# A nanobody on the helices of a badnavirus polyprotein

The target sequence, from a badnavirus polyprotein: MEPVPSSPTGGRGAGEVSTPQLSGDSHSFNQIYDNLLQQRKDALTHGRLTLATERAISAQLYHIEEQTARKALRALQDLQGILHSKLDHLAASATRDNWASDRLPAARQDSATLDHHVSVIDAIIERAVQP

The starting nanobody: QVQLVESGGRLVQTGGSLRLSCAASGDTSSIKIMGWFRQAPGKEREFVAAIFWKNGNAYYADSVAGRFTISRDNAKNTVALQMNSLKPEDTAIYYCAARVRSSSGGAQYYWGQGTQVTVSS

Co-folded model of the target and the binder:
């Protein structure tokens, strides 16, 4: 039963909830994200990390990664288009121009890096918008 | 575990210049891309400029190409945006962002709190 991720461990229902409430802007997500990482590290170091608590922290880390990326998705897609256009221009010029030919491999790598990042974000968003 | 602090936003006149700065601190060894995004009232956040950390290549939105220059100071993990020939449509909150490899193997975008740029007629 996938709809009950917290029921087997009882961590959320065992009284004190260690999972903080998420709030609105991107800057506060930075702080919440880093606090969750520190909370997990501290609990692990002191032998107090339960399976339920680890799962709750990991779910919130994943959610914040998705939310911070969603804020930039359209802007990242715009950058992706810019890189594709510049790559096309360099590729067309490279047949006649050593300057363009010399720069084409780095531009291809930059474009591939960004394409990968956008595809990861698209997959996360697609999964979150399940019927 | 990255903190980003923007500075330099203020009121300027049309045609003026302004330099924004973004300092990254904390665990900065995994930064792959840093850049600037902006959001005007009632509009979606849009890309302005980015610099790829490995090779130093910079990329710009068409609306700012030729007027803005992004640069980095490797010694300080600082990225700057030199903005020239400012127009009223450049009025926005400017956000610094860094793409960092997450501990789970994915990606985390860290965002600054923003710095206000206002360009008056």
């Amino acid at each position: 039963m996938e709809p009950v991720p917290s029921s087997p461990t009882g961590g959320r229902g065992a009284g004190e909830v260690s999972t903080p409430q998420l709030s609105g802007d991107s800057h506060s997500f930075n702080q919440i994200y880093d606090n969750l990482l520190q909370q997990r590290k501290d609990a692990l170091t002191h032998g107090r990390l339960t399976l339920a608590t680890e799962r709750a922290i990991s779910a919130q880390l994943y959610h914040i990664e998705e939310q911070t990326a969603r804020k930039a998705l359209r802007a990242l897609q715009d950058l992706q288009g810019i890189l594709h256009s510049k790559l096309d221009h360099l590729a067309a010029s490279a047949t006649r121009d050593n300057w363009a030919s010399d720069r084409l491999p780095a531009a291809r790598q930059d474009s591939a890096t960004l394409d990968h990042h956008v595809s990861v974000i698209d997959a996360i968003i697609e999964r979150a918008v399940q019927p | 575990q990255v903190q980003l602090v923007e500075s330099g936003g203020r009121l300027v006149q049309t045609g003026g210049s302004l330099r924004l700065s973004c300092a990254a601190s904390g665990d900065t060894s995994s930064i792959k891309i840093m850049g600037w995004f902006r959001q005007a009232p009632g509009k979606e956040r849009e890309f302005v400029a980015a610099i790829f950390w490995k090779n130093g290549n910079a990329y710009y939105a068409d609306s700012v190409a030729g007027r803005f220059t992004i640069s980095r100071d490797n010694a300080k993990n600082t990225v700057a945006l030199q903005m020239n020939s400012l127009k009223p449509e450049d009025t926005a909150i400017y956000y610094c962002a860094a793409r960092v490899r997450s501990s789970s193997g994915g990606a985390q975008y860290y965002w600054g709190q923003g710095t206000q740029v206002t360009v008056s007629s």

The site was helical, with hydrophobic target residues such as L76, L79 and L83 flanked by polar ones, including D34, D110 and H117. Numbering is sequential along each chain and follows no antibody scheme. Every structure and every shift in binding was computed, and none was checked by experiment.

## CDR2 and CDR3 along the D110 helix

The first step made two substitutions in the binder, N55T and R99Y. N55 had hydrogen-bonded to target D110, and R99 to target H117. The pair was predicted to strengthen binding greatly, and became the working design. Both bonds survived, while T55 added packing against target A106, Q109 and D110. That closer fit may have helped, though Y99 could share the credit.

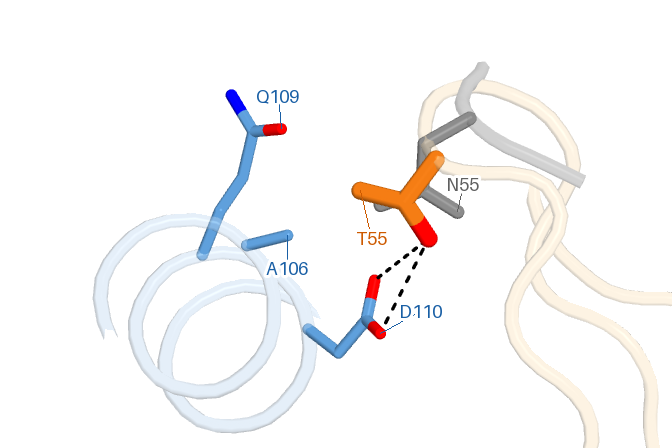
Binder N55T beside target A106, Q109 and D110, with the old side chain gray, the new one orange and target residues blue, as in every close-up. Each close-up shows one of several predicted models, with close polar atoms joined by dashes; the discussion ignores those that don't recur across predictions.

Next came T55D and Y99R, replacing those same partners of target D110 and H117. The variant ranked far lower, with no reliable pose, and was dropped. It differed from the starting nanobody only by D55, which suggests repulsion between that aspartate and target D110.

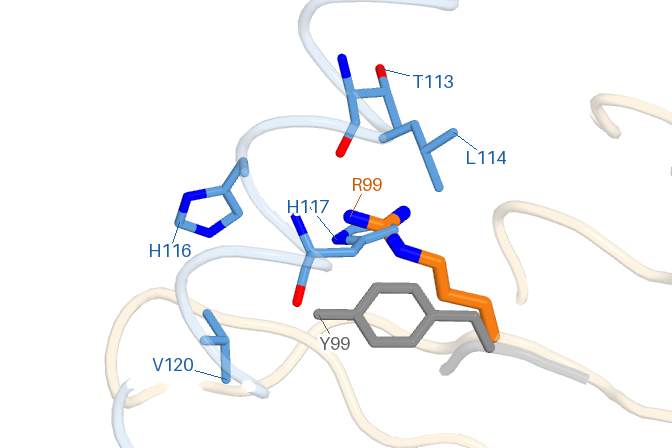
Binder Y99R, laid onto the earlier pose, near target T113, L114, H116, H117 and V120.

## CDR3 and neighbouring CDR1

G106S and Y109G followed. Binder G106 had no lasting contact, whereas Y109 rested against target A72 and I121. The changes were predicted to diminish binding and were set aside. S106 found no steady partner, and G109 only grazed target A72. Lost packing or a looser loop might explain the result.

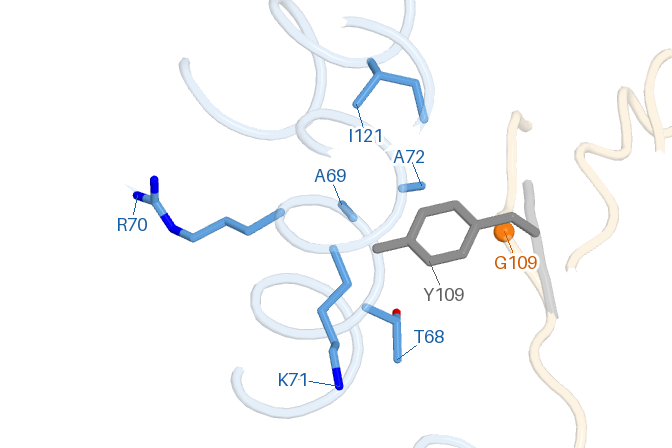
Binder Y109G near target T68, K71, A72 and I121.

Another step combined I33K with A107L. Binder I33 had leaned on target H117, while binder A107 had no steady partner. This was expected to be a much weaker binder, and the working design stood. No dependable pose emerged. Lysine may have been hard to bury near the target's leucines, but L107 could also have contributed.

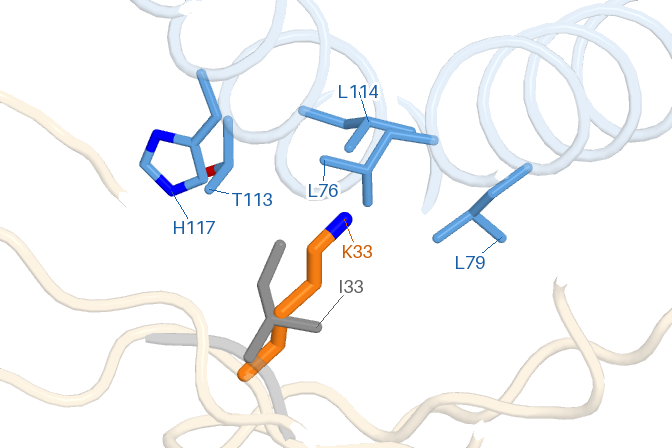
Binder I33K, laid onto the earlier pose, near target L76, L79, T113, L114 and H117.

Then Y109S and Y110R replaced neighbouring binder tyrosines, the first lying against target A72 and I121, the second against target N30. The variant ranked higher, and both substitutions were carried forward. S109 made only glancing contacts, but R110 stayed against target N30 and formed a salt bridge with target D34. That charge pairing was the likeliest gain, and the ring at binder position 109 appeared dispensable.

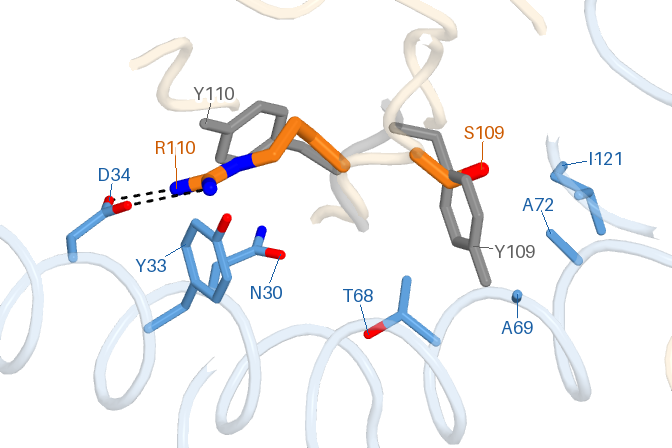
Binder Y109S and Y110R near target N30, D34, A72 and I121.

## The CDR2 face and adjoining loops

Y59K arrived with S109G. Binder Y59 had packed against target L83 and D110, hydrogen-bonding to the latter, while S109 only brushed the target. The pair was predicted to be strongly deleterious and was discarded. K59 touched target L79 and L83 but did not engage D110, despite its opposite charge, and G109 stayed peripheral. Tyrosine probably suited this boundary by offering both a ring and a hydroxyl, though the glycine may also have cost something.

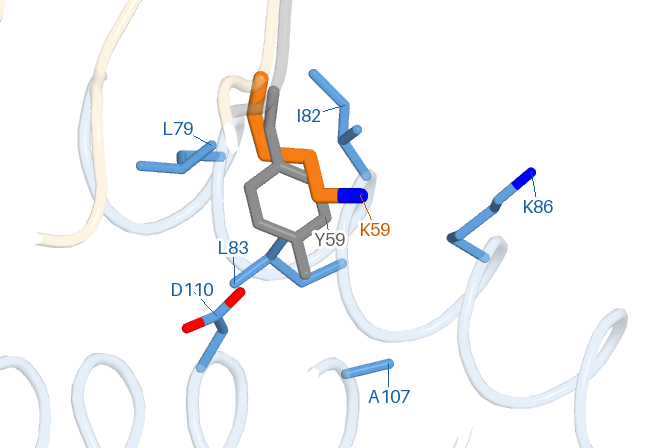
Binder Y59K near target L79, L83, K86 and D110.

F52L and N57S both altered CDR2. Binder F52 had spanned target L79, L83, D110, T113 and L114, and N57 had hydrogen-bonded to D110. Binding was predicted to weaken, so neither was kept. S57 preserved the bond, but L52 reached only target D110. The smaller leucine probably left the hydrophobic patch poorly covered.

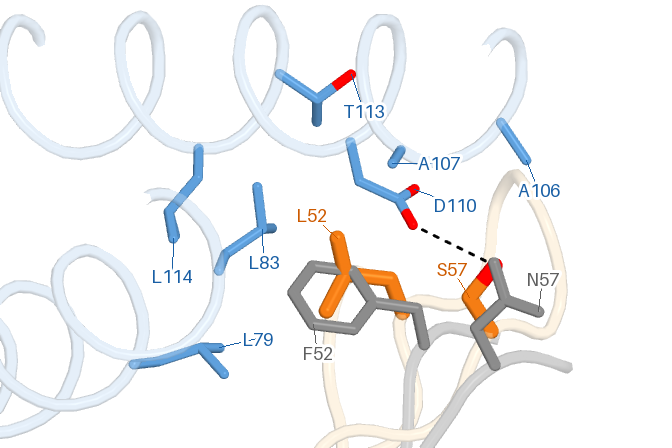
Binder F52L and N57S near target L79, L83, D110, T113 and L114.

The next step paired K32Q with T55H. Binder K32 had lain against target H117, and T55 against target A106, Q109 and D110. Together they were predicted to boost binding, and both entered the working design. Q32 hydrogen-bonded to target H117 and touched T113, while H55 moved its hydrogen bond from target D110 to Q109. Either neutral polar group may have fitted this helix better than its predecessor.

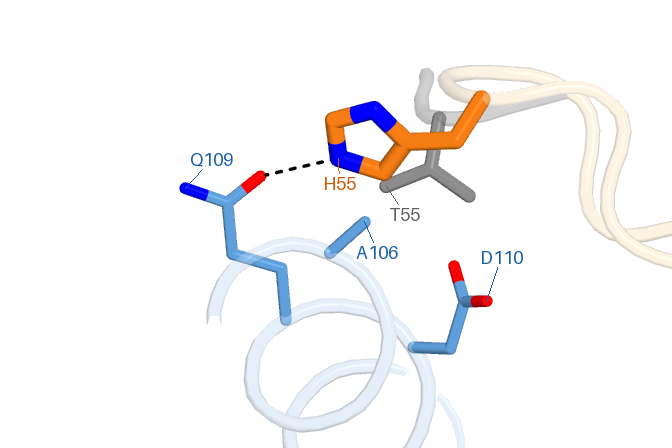
Binder T55H beside target A106, Q109 and D110.

## The polar flanks and the leucine patch

G106T and R110K came next. Binder G106 had grazed target Y33, and R110 had engaged target N30 and D34. The variant ranked lower and was dropped. K110 kept the salt bridge but lost the packing on target N30, and T106 merely brushed target H116. Arginine's broad, flat end may therefore have offered more than charge, although threonine could have strained the loop.

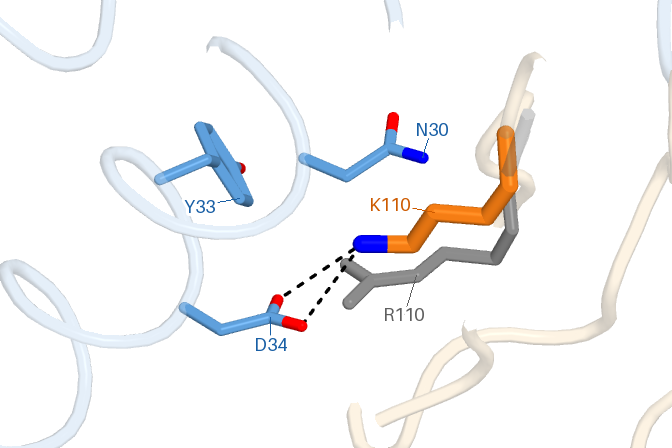
Binder R110K near target N30, Y33 and D34.

I33R was tried with H55T. Binder I33 by now sat against target T113 and L114, and H55 against target A106 and Q109. A much weaker binder was expected, and nothing was carried forward. The pose could not be modelled confidently. Since T55 had been accommodated before, suspicion fell on R33, again a long charged side chain aimed at a largely nonpolar spot.

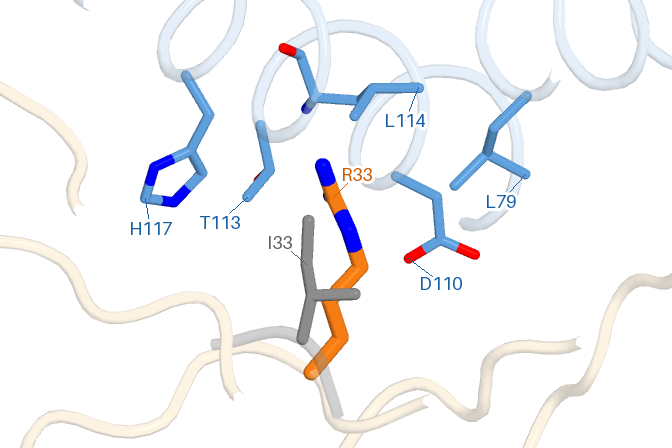
Binder I33R, laid onto the earlier pose, near target L79, D110, T113, L114 and H117.

In CDR3, G105P and A107V changed a glycine that skimmed target Y33 and an alanine that rested on it. The pair was predicted to be neutral and was not adopted. P105 reached target E65 and I124, and V107 stayed on Y33. The added contact brought no evident benefit, perhaps because it lay at the rim.

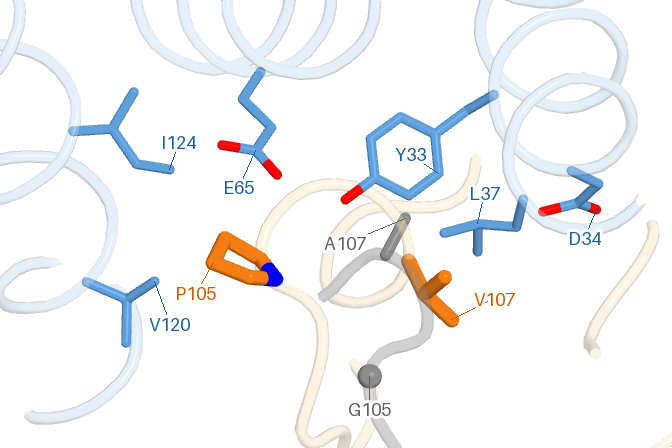
Binder G105P and A107V, with the old binder laid onto the new pose, near target Y33, E65, V120 and I124.

A50R and H55N followed. Binder A50 had lightly touched target L79, while H55 hydrogen-bonded to target Q109. This variant ranked far lower, gave no trustworthy pose, and was discarded. N55 had been accommodated at the start, so the likelier problem was forcing a large, charged arginine against the leucine patch.

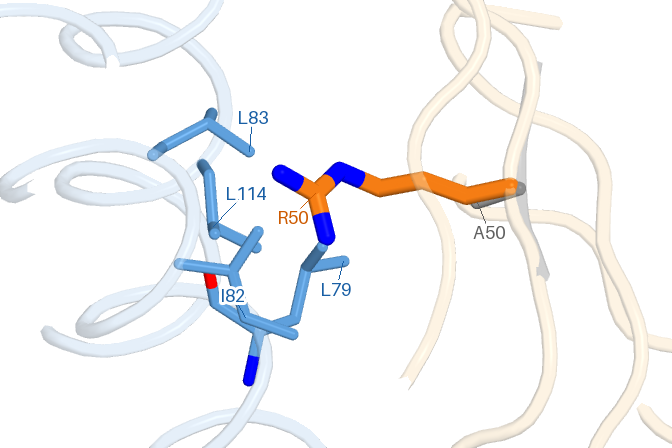
Binder A50R, laid onto the earlier pose, near target L79, I82, L83 and L114.

Then came Q32R and A107P. Binder Q32 had engaged target T113 and H117, and binder A107 had rested on target Y33. The substitutions were predicted to be deleterious, leaving the working design unchanged. P107 still met Y33, but R32 only skimmed glutamine's partners. Losing the hydrogen bond to target H117 was a plausible cost, as was proline's constraint on the loop.

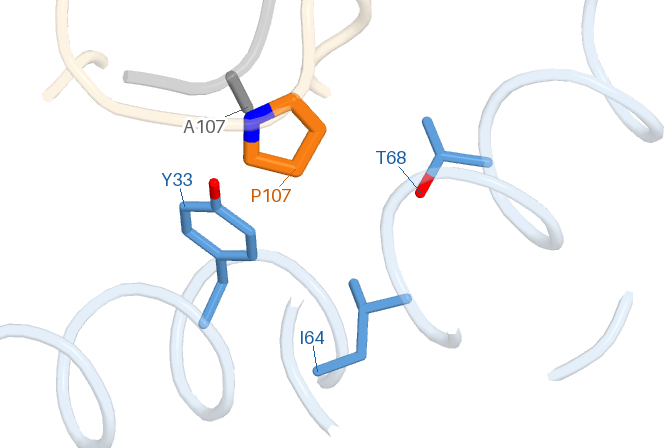
Binder A107P near target Y33, I64 and T68.

Q32F and R110Y replaced the binder's hydrogen-bond partner for target H117 and its salt-bridge partner for target D34. Binding was predicted to weaken sharply, and both were rejected. F32 lay against H117 and Y110 against target N30, but both polar links vanished. The pose also shifted, pulling binder I33 off target T113 and L114. Those links may have helped hold the nanobody in register.

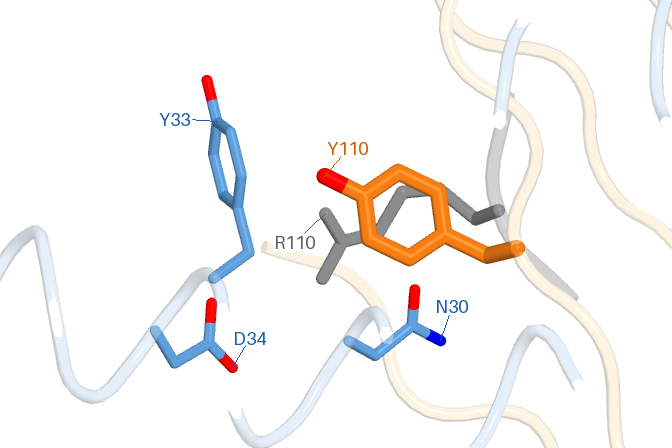
Binder R110Y near target N30, Y33 and D34.

## CDR3 from base to tip

Y99L was combined with G105A. Binder Y99 had packed against target L76 and H117, while G105 grazed target Y33. The pair was predicted to be beneficial and became the working design. L99 kept the same partners, A105 brushed target V120, and binder R110 gained a hydrogen bond to target N30. Leucine may have fitted more comfortably, or alanine steadied the loop, but the contacts did not settle it.

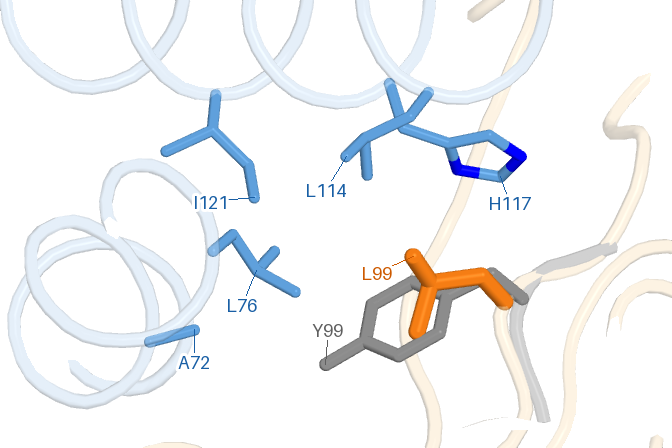
Binder Y99L near target A72, L76, L114, H117 and I121.

V100N and A105F altered binder residues that had only brushed target H117 and V120, respectively. The variant ranked about the same and was not kept. N100 remained marginal, whereas F105 packed against target Y62, E65 and I124. As with proline there, extra contact at the rim gave no clear predicted gain.

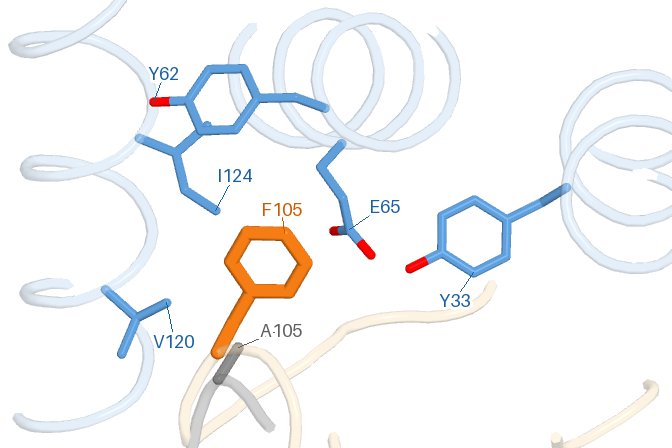
Binder A105F near target Y33, Y62, E65, V120 and I124.

## What the target wants

The best design overall carried K32Q, N55H, R99L, G105A, Y109S and Y110R. It ranked far higher than the start, and its interface was modelled with confidence.

Its sequence: QVQLVESGGRLVQTGGSLRLSCAASGDTSSIQIMGWFRQAPGKEREFVAAIFWKHGNAYYADSVAGRFTISRDNAKNTVALQMNSLKPEDTAIYYCAALVRSSSAGAQSRWGQGTQVTVSS

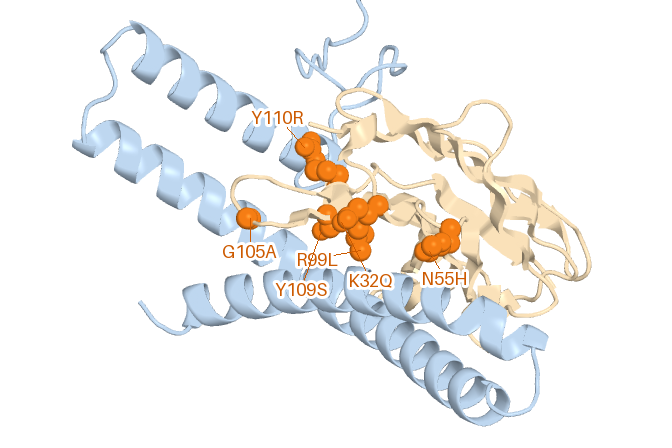
The final complex, with the target pale blue, the binder pale orange and side chains that differ from the start as orange spheres.

Because substitutions came in pairs, most single-position preferences remain inferences. The predictions favored a hydrophobic centre, with binder F52, I33 and L99 covering the target's leucines and a small residue at position 50. Framework F37 and F47, never varied, extended that cover over target A75, L76, L79 and I82.

Around the centre, they favored well-matched polar groups: binder Y59 and N57 for target D110, binder H55 for target Q109, binder Q32 for target H117, and binder R110 for target N30 and D34.

They disfavored designs with long, positively charged side chains at binder positions 33 or 50, aspartate at 55, glycine at 109, or the loss of the rings at 52 and 59. Added bulk at binder position 105 was tolerated but brought no predicted reward.